The target is a DUF971 domain-containing protein from Nannocystis: MTVPVDLAHHVRDNALEIAWADGLRVRLPVPLLRGWCPCATCQGHAPGLRFHDHGDAITLGHAEEVGAYALGLRFSDGHDSGIFSWSFLRALAEGREPQRV

The starting binder is a nanobody: QVQLQESGGGLVQPGGSLRLSCSASGSVGRILRMGWYRQALGKQRELVANIFYGDLTAYIDSVKGRFTISRDNAKNMVYLQMNSLKPEDTAVYFCNALVLDSGGISTNPFYWGQGTQVTVSS

In silico complex, binder last:
Amino acid sequence: MTVPVDLAHHVRDNALEIAWADGLRVRLPVPLLRGWCPCATCQGHAPGLRFHDHGDAITLGHAEEVGAYALGLRFSDGHDSGIFSWSFLRALAEGREPQRV
Amino acid sequence: QVQLQESGGGLVQPGGSLRLSCSASGSVGRILRMGWYRQALGKQRELVANIFYGDLTAYIDSVKGRFTISRDNAKNMVYLQMNSLKPEDTAVYFCNALVLDSGGISTNPFYWGQGTQVTVSS
């Protein structure tokens, strides 16, 4: 099941915590989320996703659900166009390559 | 390029312990995550444990309290201490990692080892 049952921003760890009904609970570092941002500005139109290192100082300013399928994230560098599907976040939590949706 | 090599597998009796190791070598720049998957005969590969940079760890429920993931960044090593082993822990264990080269942009930063067999049998 890709929809999480719990979501929390841990400011001290600079991480987004996500938990699923199957028992997986992960704190994803915010710079990791920023580096995998799937939006067209970050990834262009080339096939596949690339990680772009924006440094460890990036923090999370805002998170909101987008429809029933995703989380919109706004980062401290002003970047706010990233829409992270639940399946995308699950892939990152498991250490698998995420895919665009 | 990065290569991952596992070691430490073997045959152990129920209740026993093993420590798995995984080394990353080659053009290792920045390790964002290392982890362990396992695959039992006839089953799909499943996550066992993760460690992200900043030492943020996660485990599947069936191994919590028995397995501990840890790392040594100076040596580019990750370890899985496996205690109180059960027959259902029998599987090939794979190290995997998310590693950036020294340039900070990676086209395919996901790497897998070849696996090490763990057998828990009386």

The site on the target combines a strand (Val26 to Pro29), helical residues (Leu32, Trp36, Ala93, Glu94) and loops carrying Phe51, Asp53, Asp56 and Gly95 to Pro98. Numbering is sequential along each chain, without an antibody scheme. All structures and binding changes here are computed, and none is confirmed by measurement. Each candidate is made from, and compared with, the best design so far, the baseline.

## Candidate 1

The nanobody's arginine 30 goes to leucine, leucine 32 to valine and tyrosine 59 to arginine. Arg30 pairs with target Asp53 and Asp56, Leu32 rests on target Leu32 and Phe51, and Tyr59 grazes target Gly23 and Leu24. Predicted binding is much weaker, with no reliable pose. Losing the salt bridges is a plausible cause, though not isolated.

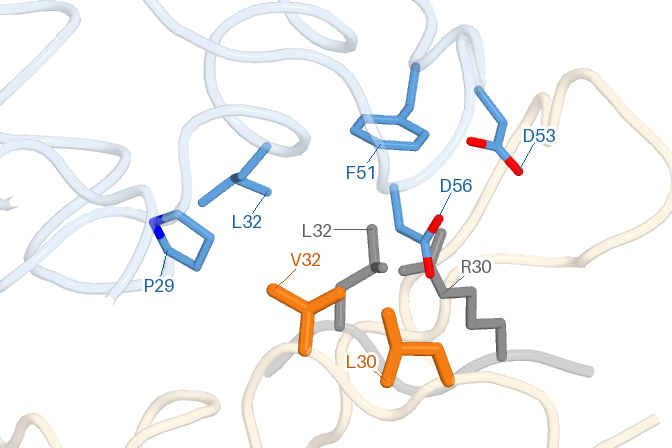
Leucine 32 to valine and arginine 30 to leucine near target Leu32, Phe51, Asp53 and Asp56, with old side chains gray, new ones orange and the target blue. Throughout, dashed lines are the polar contacts of just the one model drawn; the text follows the consensus of the predictions, so the two can differ.

## Candidate 2

In CDR3, isoleucine 105, which has no steady target contact, becomes glycine. Predicted affinity increases, and this becomes the baseline. Gly105 only brushes target Arg50 and Phe51, but binder Asn108 gains a hydrogen bond to target Glu97. Glycine's flexibility may let the loop settle closer.

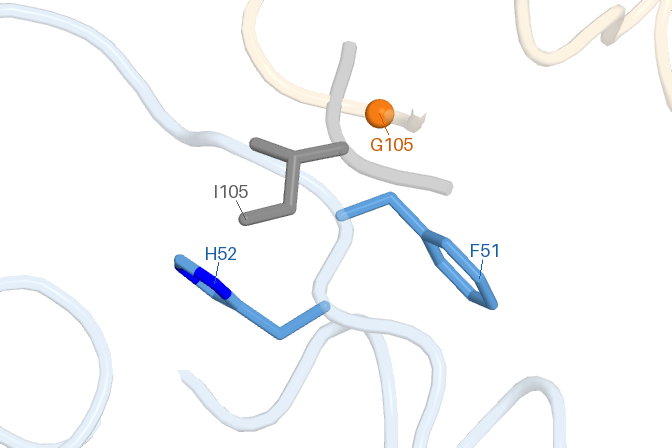
Isoleucine 105 to glycine near target Phe51 and His52.

## Candidate 3

Arginine 30 to lysine comes with phenylalanine 52 to tyrosine and phenylalanine 110 to tyrosine. Arg30 holds the target's aspartates, Phe52 covers its Val26, Leu28, Pro29 and Leu32, and Phe110 lies on its Trp36 and Gly95 to Pro98. The candidate is predicted to bind far worse. No dependable pose emerges; the added hydroxyls may be hard to bury.

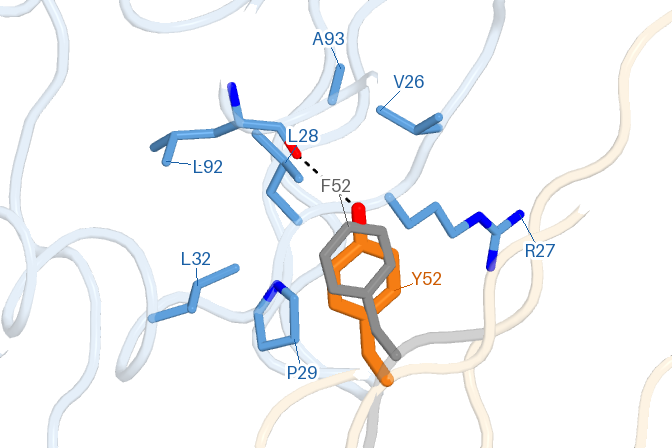
Phenylalanine 52 to tyrosine among target Val26, Leu28, Pro29, Leu32 and Ala93.

## Candidate 4

Leucine 56, a CDR2 residue lying against target Asp13, Arg27 and Pro29, becomes glycine. The predicted effect is strongly negative, and the pose becomes uncertain. Glycine removes the packing surface and may also loosen CDR2.

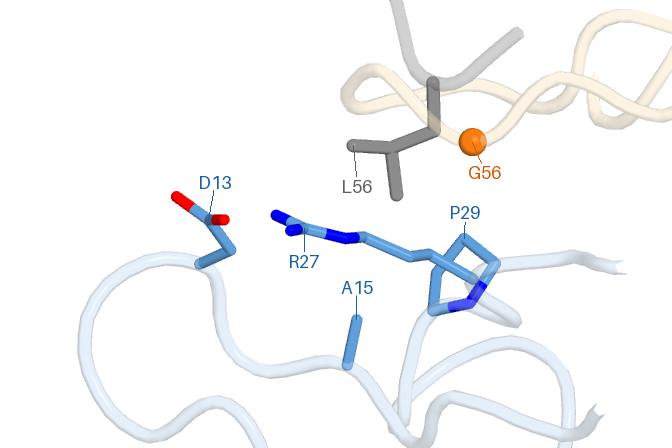
Leucine 56 to glycine beside target Asp13, Arg27 and Pro29.

## Candidate 5

The mutations are serine 106 to glycine, asparagine 108 to valine and phenylalanine 110 to tyrosine. Ser106 grazes target Arg50, Asn108 bonds to target Glu97, and Phe110 sits on target Trp36. Predicted affinity decreases sharply. Gly106 and Tyr110 hydrogen-bond to target Arg50 and Arg96 respectively, but Val108 loses contact. Binder Asn96 also releases target Gly95, and binder Pro109 leaves Trp36, suggesting a displaced CDR3.

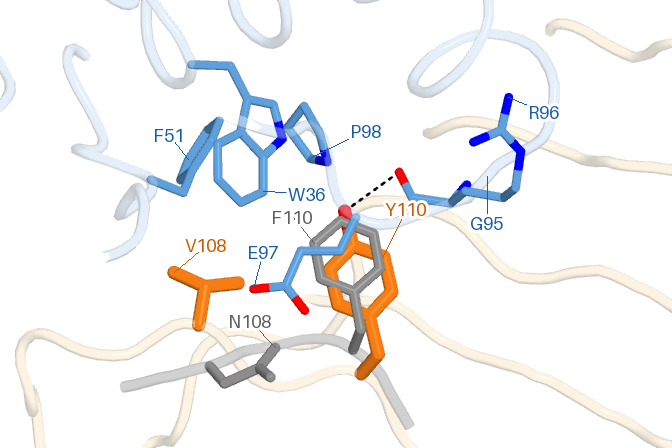
Phenylalanine 110 to tyrosine and asparagine 108 to valine near target Trp36, Phe51 and Glu97.

## Candidate 6

Phenylalanine 110, on target Trp36 and Gly95 to Pro98, goes to tyrosine alone. By the model, this candidate is far less likely to bind. Tyr110 bonds to the target's Arg96 backbone, while binder Asn96 and Asn108 lose their bonds to target Gly95 and Glu97. In this background, accommodating the hydroxyl seems to disturb its neighbours.

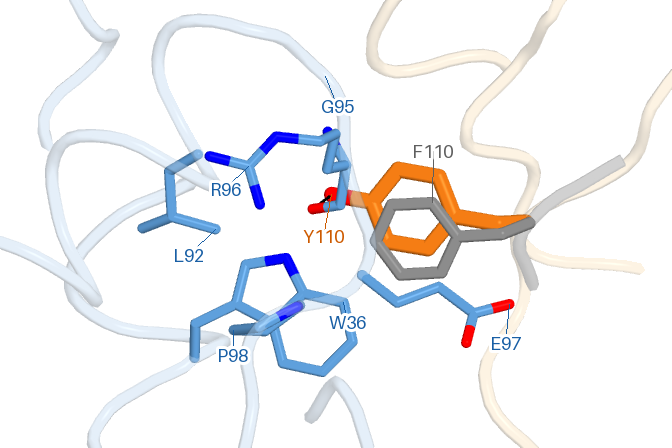
Phenylalanine 110 to tyrosine beside target Trp36 and Gly95 to Pro98.

## Candidate 7

Arginine 30 becomes lysine, tyrosine 53 aspartate and leucine 98 asparagine. Arg30 pairs with the target's aspartates, Tyr53 touches its Pro29, Pro31 and Leu32 backbone, and Leu98 meets its Trp36. Predicted binding is much stronger, and all three mutations enter the baseline.

Lys30 keeps the salt bridges, Asn98 replaces binder Asn96 in bonding to the target's Gly95 backbone, and framework Asp61 and Lys64 reach target Gly23. However, binder Arg33 loses its bond to target Glu94, and the new Asp53 sits near the like-charged target Asp56. The nanobody may be better seated overall, but no single mutation can take the credit.

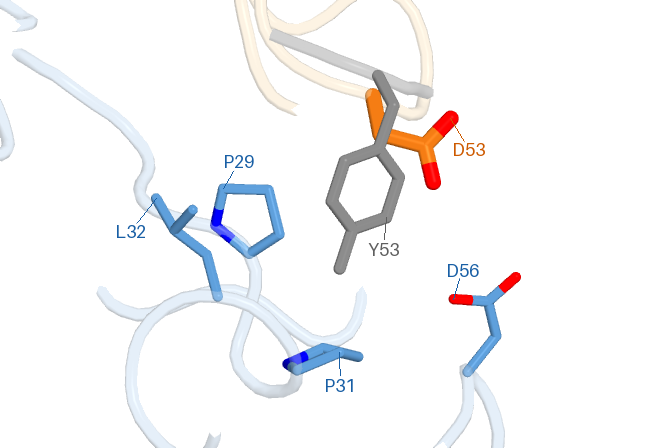
Tyrosine 53 to aspartate near target Pro29, Pro31, Leu32 and Asp56.

## Candidate 8

Phenylalanine 52 to tyrosine joins serine 106 to glycine and phenylalanine 110 to tyrosine. The old residues touch the target's Val26 patch, Arg50 and Trp36, respectively. Predicted affinity decreases. Tyr52 bonds to the backbone of target Leu92 and Ala93, Gly106 to target Arg50 and Tyr110 to target Arg96, yet binder Asn98 lets go of target Gly95. The new bonds may not repay the cost of burying polar groups.

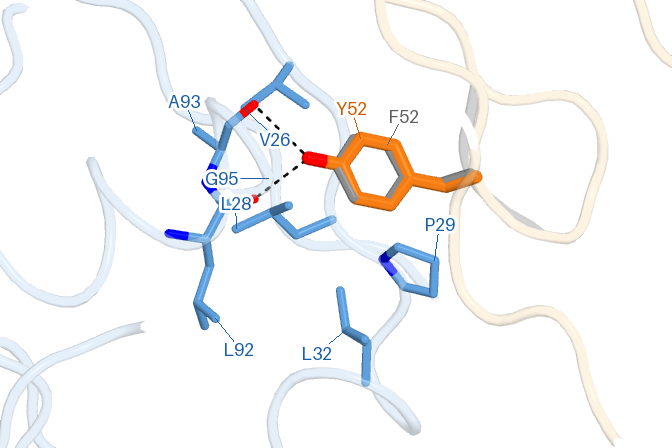
Phenylalanine 52 to tyrosine near target Val26, Leu28, Leu92 and Ala93.

## Candidate 9

Leucine 32 becomes aspartate, asparagine 50 glycine and leucine 100 methionine. Both leucines pack against target Phe51, and Asn50 bonds to the target's Ala93 backbone. The predicted effect is strongly negative, with no trustworthy pose. A charge on a hydrophobic patch and a lost hydrogen bond could each contribute.

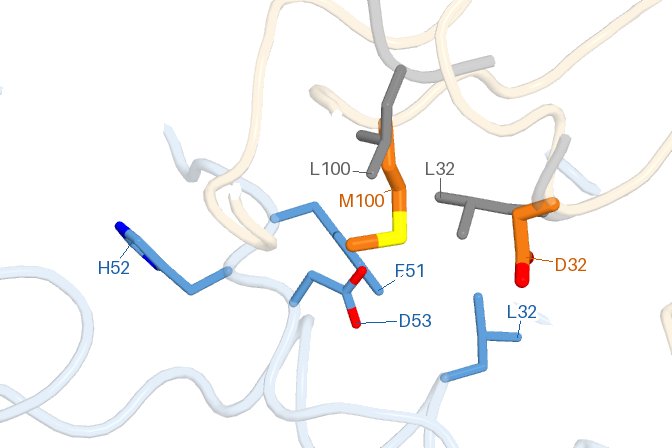
Leucine 32 to aspartate and leucine 100 to methionine, laid onto the earlier pose, near target Leu32 and Phe51.

## Candidate 10

Serine 106, just reaching target Arg50, becomes glycine by itself. Predicted binding is essentially unchanged, and the baseline stays. Gly106 makes no steady contact, so the serine probably contributes little.

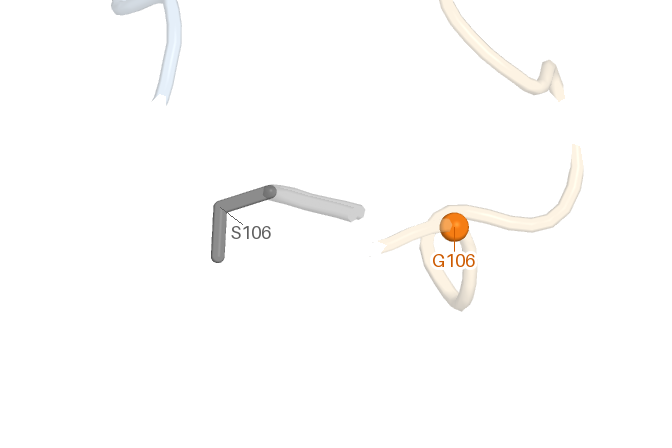
Serine 106 to glycine, with the old binder laid onto the new pose and no target residue close enough to draw.

## Candidate 11

Arginine 33, resting on target Gly95, becomes methionine. Predicted affinity holds about level, so the mutation is not kept. Met33 packs in the same place, suggesting that the charge is dispensable in this baseline.

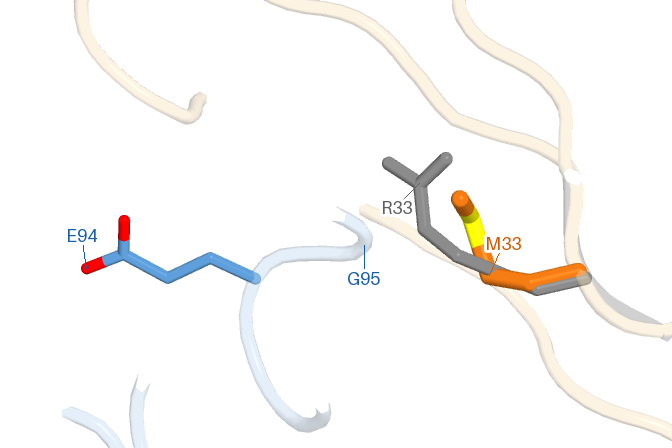
Arginine 33 to methionine beside target Glu94 and Gly95.

## Candidate 12

Asparagine 50, bonded to the target's Ala93 backbone, goes to methionine. The candidate is predicted to bind much worse and has no settled pose. Methionine cannot replace the amide's hydrogen bond, a loss shared with the earlier glycine, and its length may add crowding.

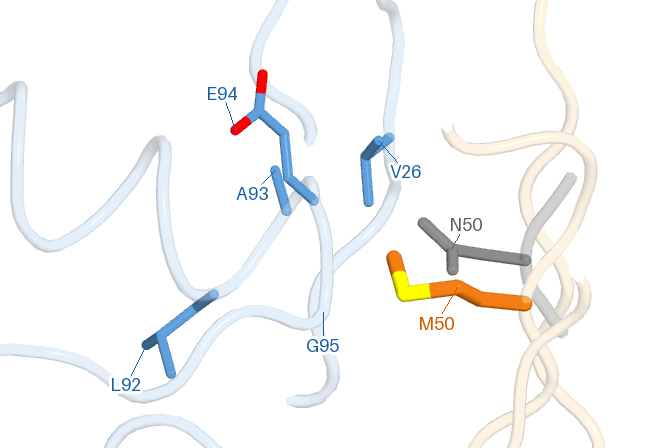
Asparagine 50 to methionine near target Val26, Ala93 and Glu94.

## Candidate 13

Phenylalanine 110, now on target Trp36 and Arg96 to Pro98, again becomes tyrosine alone. The predicted effect is neutral, leaving the baseline in place. Tyr110 keeps most of the packing. The hydrogen bonds lost in candidate 6 are already absent here, which may explain the tolerance. With Gly106 also neutral, suspicion in candidate 8 falls on Tyr52 or on the combination.

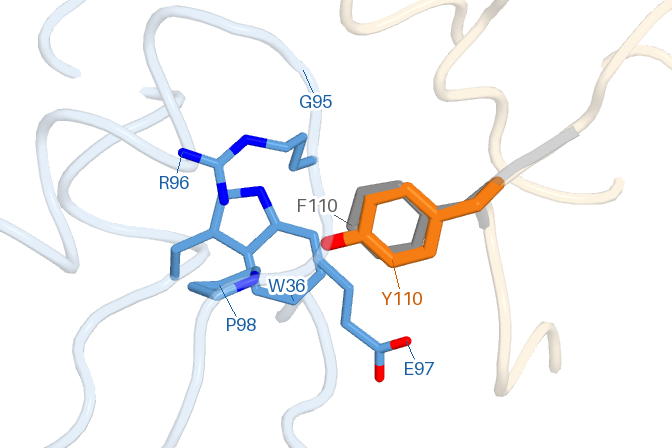
Phenylalanine 110 to tyrosine against target Trp36, Arg96 and Glu97.

## Candidate 14

Serine 106 goes to glycine, threonine 107 to arginine and asparagine 108 to valine. Ser106 and Asn108 skim target Arg50 and Glu97, while Thr107 has no steady partner. Predicted binding is weaker. Gly106 bonds to the target's Phe51 backbone and Val108 packs on target Trp36 and Phe51, but binder Pro109 and Phe110 leave Trp36. That shift, or repulsion between Arg107 and target Arg50, may be responsible.

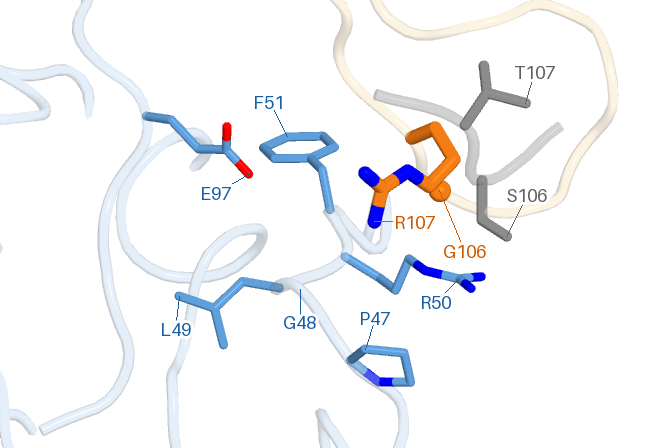
Threonine 107 to arginine and serine 106 to glycine near target Arg50 and Phe51.

## Candidate 15

Leucine 32 becomes phenylalanine, leucine 100 tyrosine and phenylalanine 110 alanine. The leucines share target Phe51, and Phe110 covers target Trp36. The model finds binding far less likely and offers no firm pose. Crowding around Phe51 and uncovering Trp36 are both possible causes.

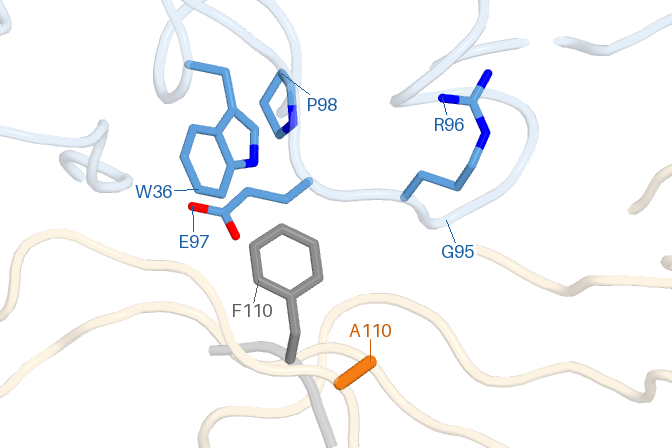
Phenylalanine 110 to alanine beside target Trp36 and Gly95 to Pro98.

## Candidate 16

Leucine 100, against target Phe51, goes to tyrosine alone. Predicted affinity decreases. Tyr100 retains Phe51 and also reaches target Asp53, so the contacts do not explain the decline.

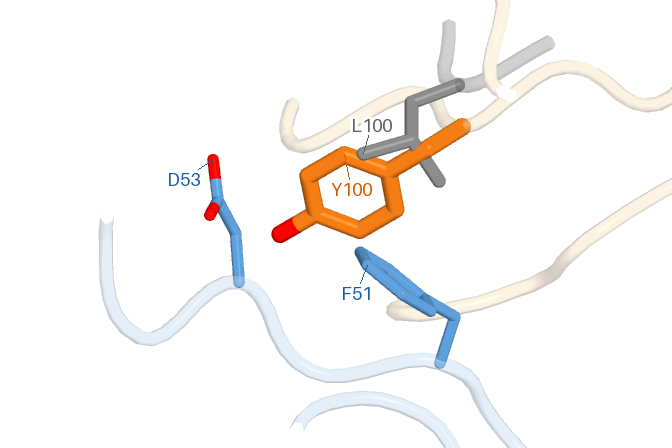
Leucine 100 to tyrosine near target Phe51 and Asp53.

## Candidate 17

The mutations are leucine 56 to tyrosine, asparagine 98 to leucine and phenylalanine 110 to tyrosine. Leu56 lies on target Asp13, Arg27 and Pro29, Asn98 bonds to target Gly95, and Phe110 meets target Trp36. Predicted binding is much weaker, without a reliable pose. Since Tyr110 alone is tolerated in this baseline, bulk at 56 or the lost amide at 98 seems likelier to blame.

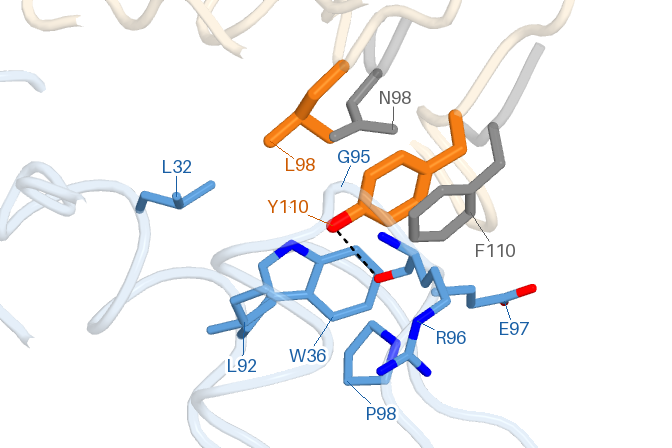
Phenylalanine 110 to tyrosine and asparagine 98 to leucine near target Trp36 and Gly95.

## What the target wants

The best design is candidate 7, carrying Lys30, Asp53, Asn98 and Gly105. It has a confidently modelled interface and is predicted to bind far better than the start.

Its sequence is: QVQLQESGGGLVQPGGSLRLSCSASGSVGKILRMGWYRQALGKQRELVANIFDGDLTAYIDSVKGRFTISRDNAKNMVYLQMNSLKPEDTAVYFCNANVLDSGGGSTNPFYWGQGTQVTVSS

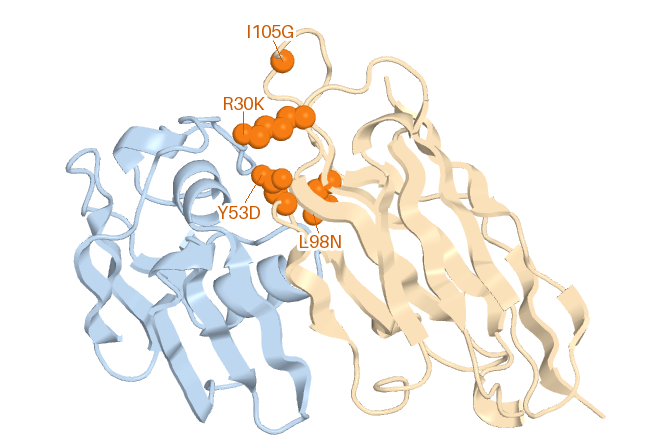
The final complex, with the target pale blue, the binder pale orange and side chains that differ from the start as orange spheres.

The predictions favor hydrophobic packing supported by hydrogen bonds to the target's backbone. Single mutations argue for binder Leu56 on the target's strand, Asn50 at its Ala93, Leu100 on its Phe51, and a flexible Gly105. Combined mutations suggest, less firmly, a positive side chain at 30 for the target's aspartates, leucine at 32, phenylalanine at 52, asparagine at 98 facing target Gly95, and an aromatic ring at 110 over target Trp36. Phenylalanine is the safer ring there, since tyrosine's predicted effect depends on the background.

Binder positions 33 and 106 tolerate the substitutions tried. The predictions discourage stripping the side chain from 56, removing the amide at 50, putting tyrosine at 100 and, tentatively, adding positive charge beside target Arg50. A new hydrogen bond is no assurance of better predicted binding when established contacts are lost along with it.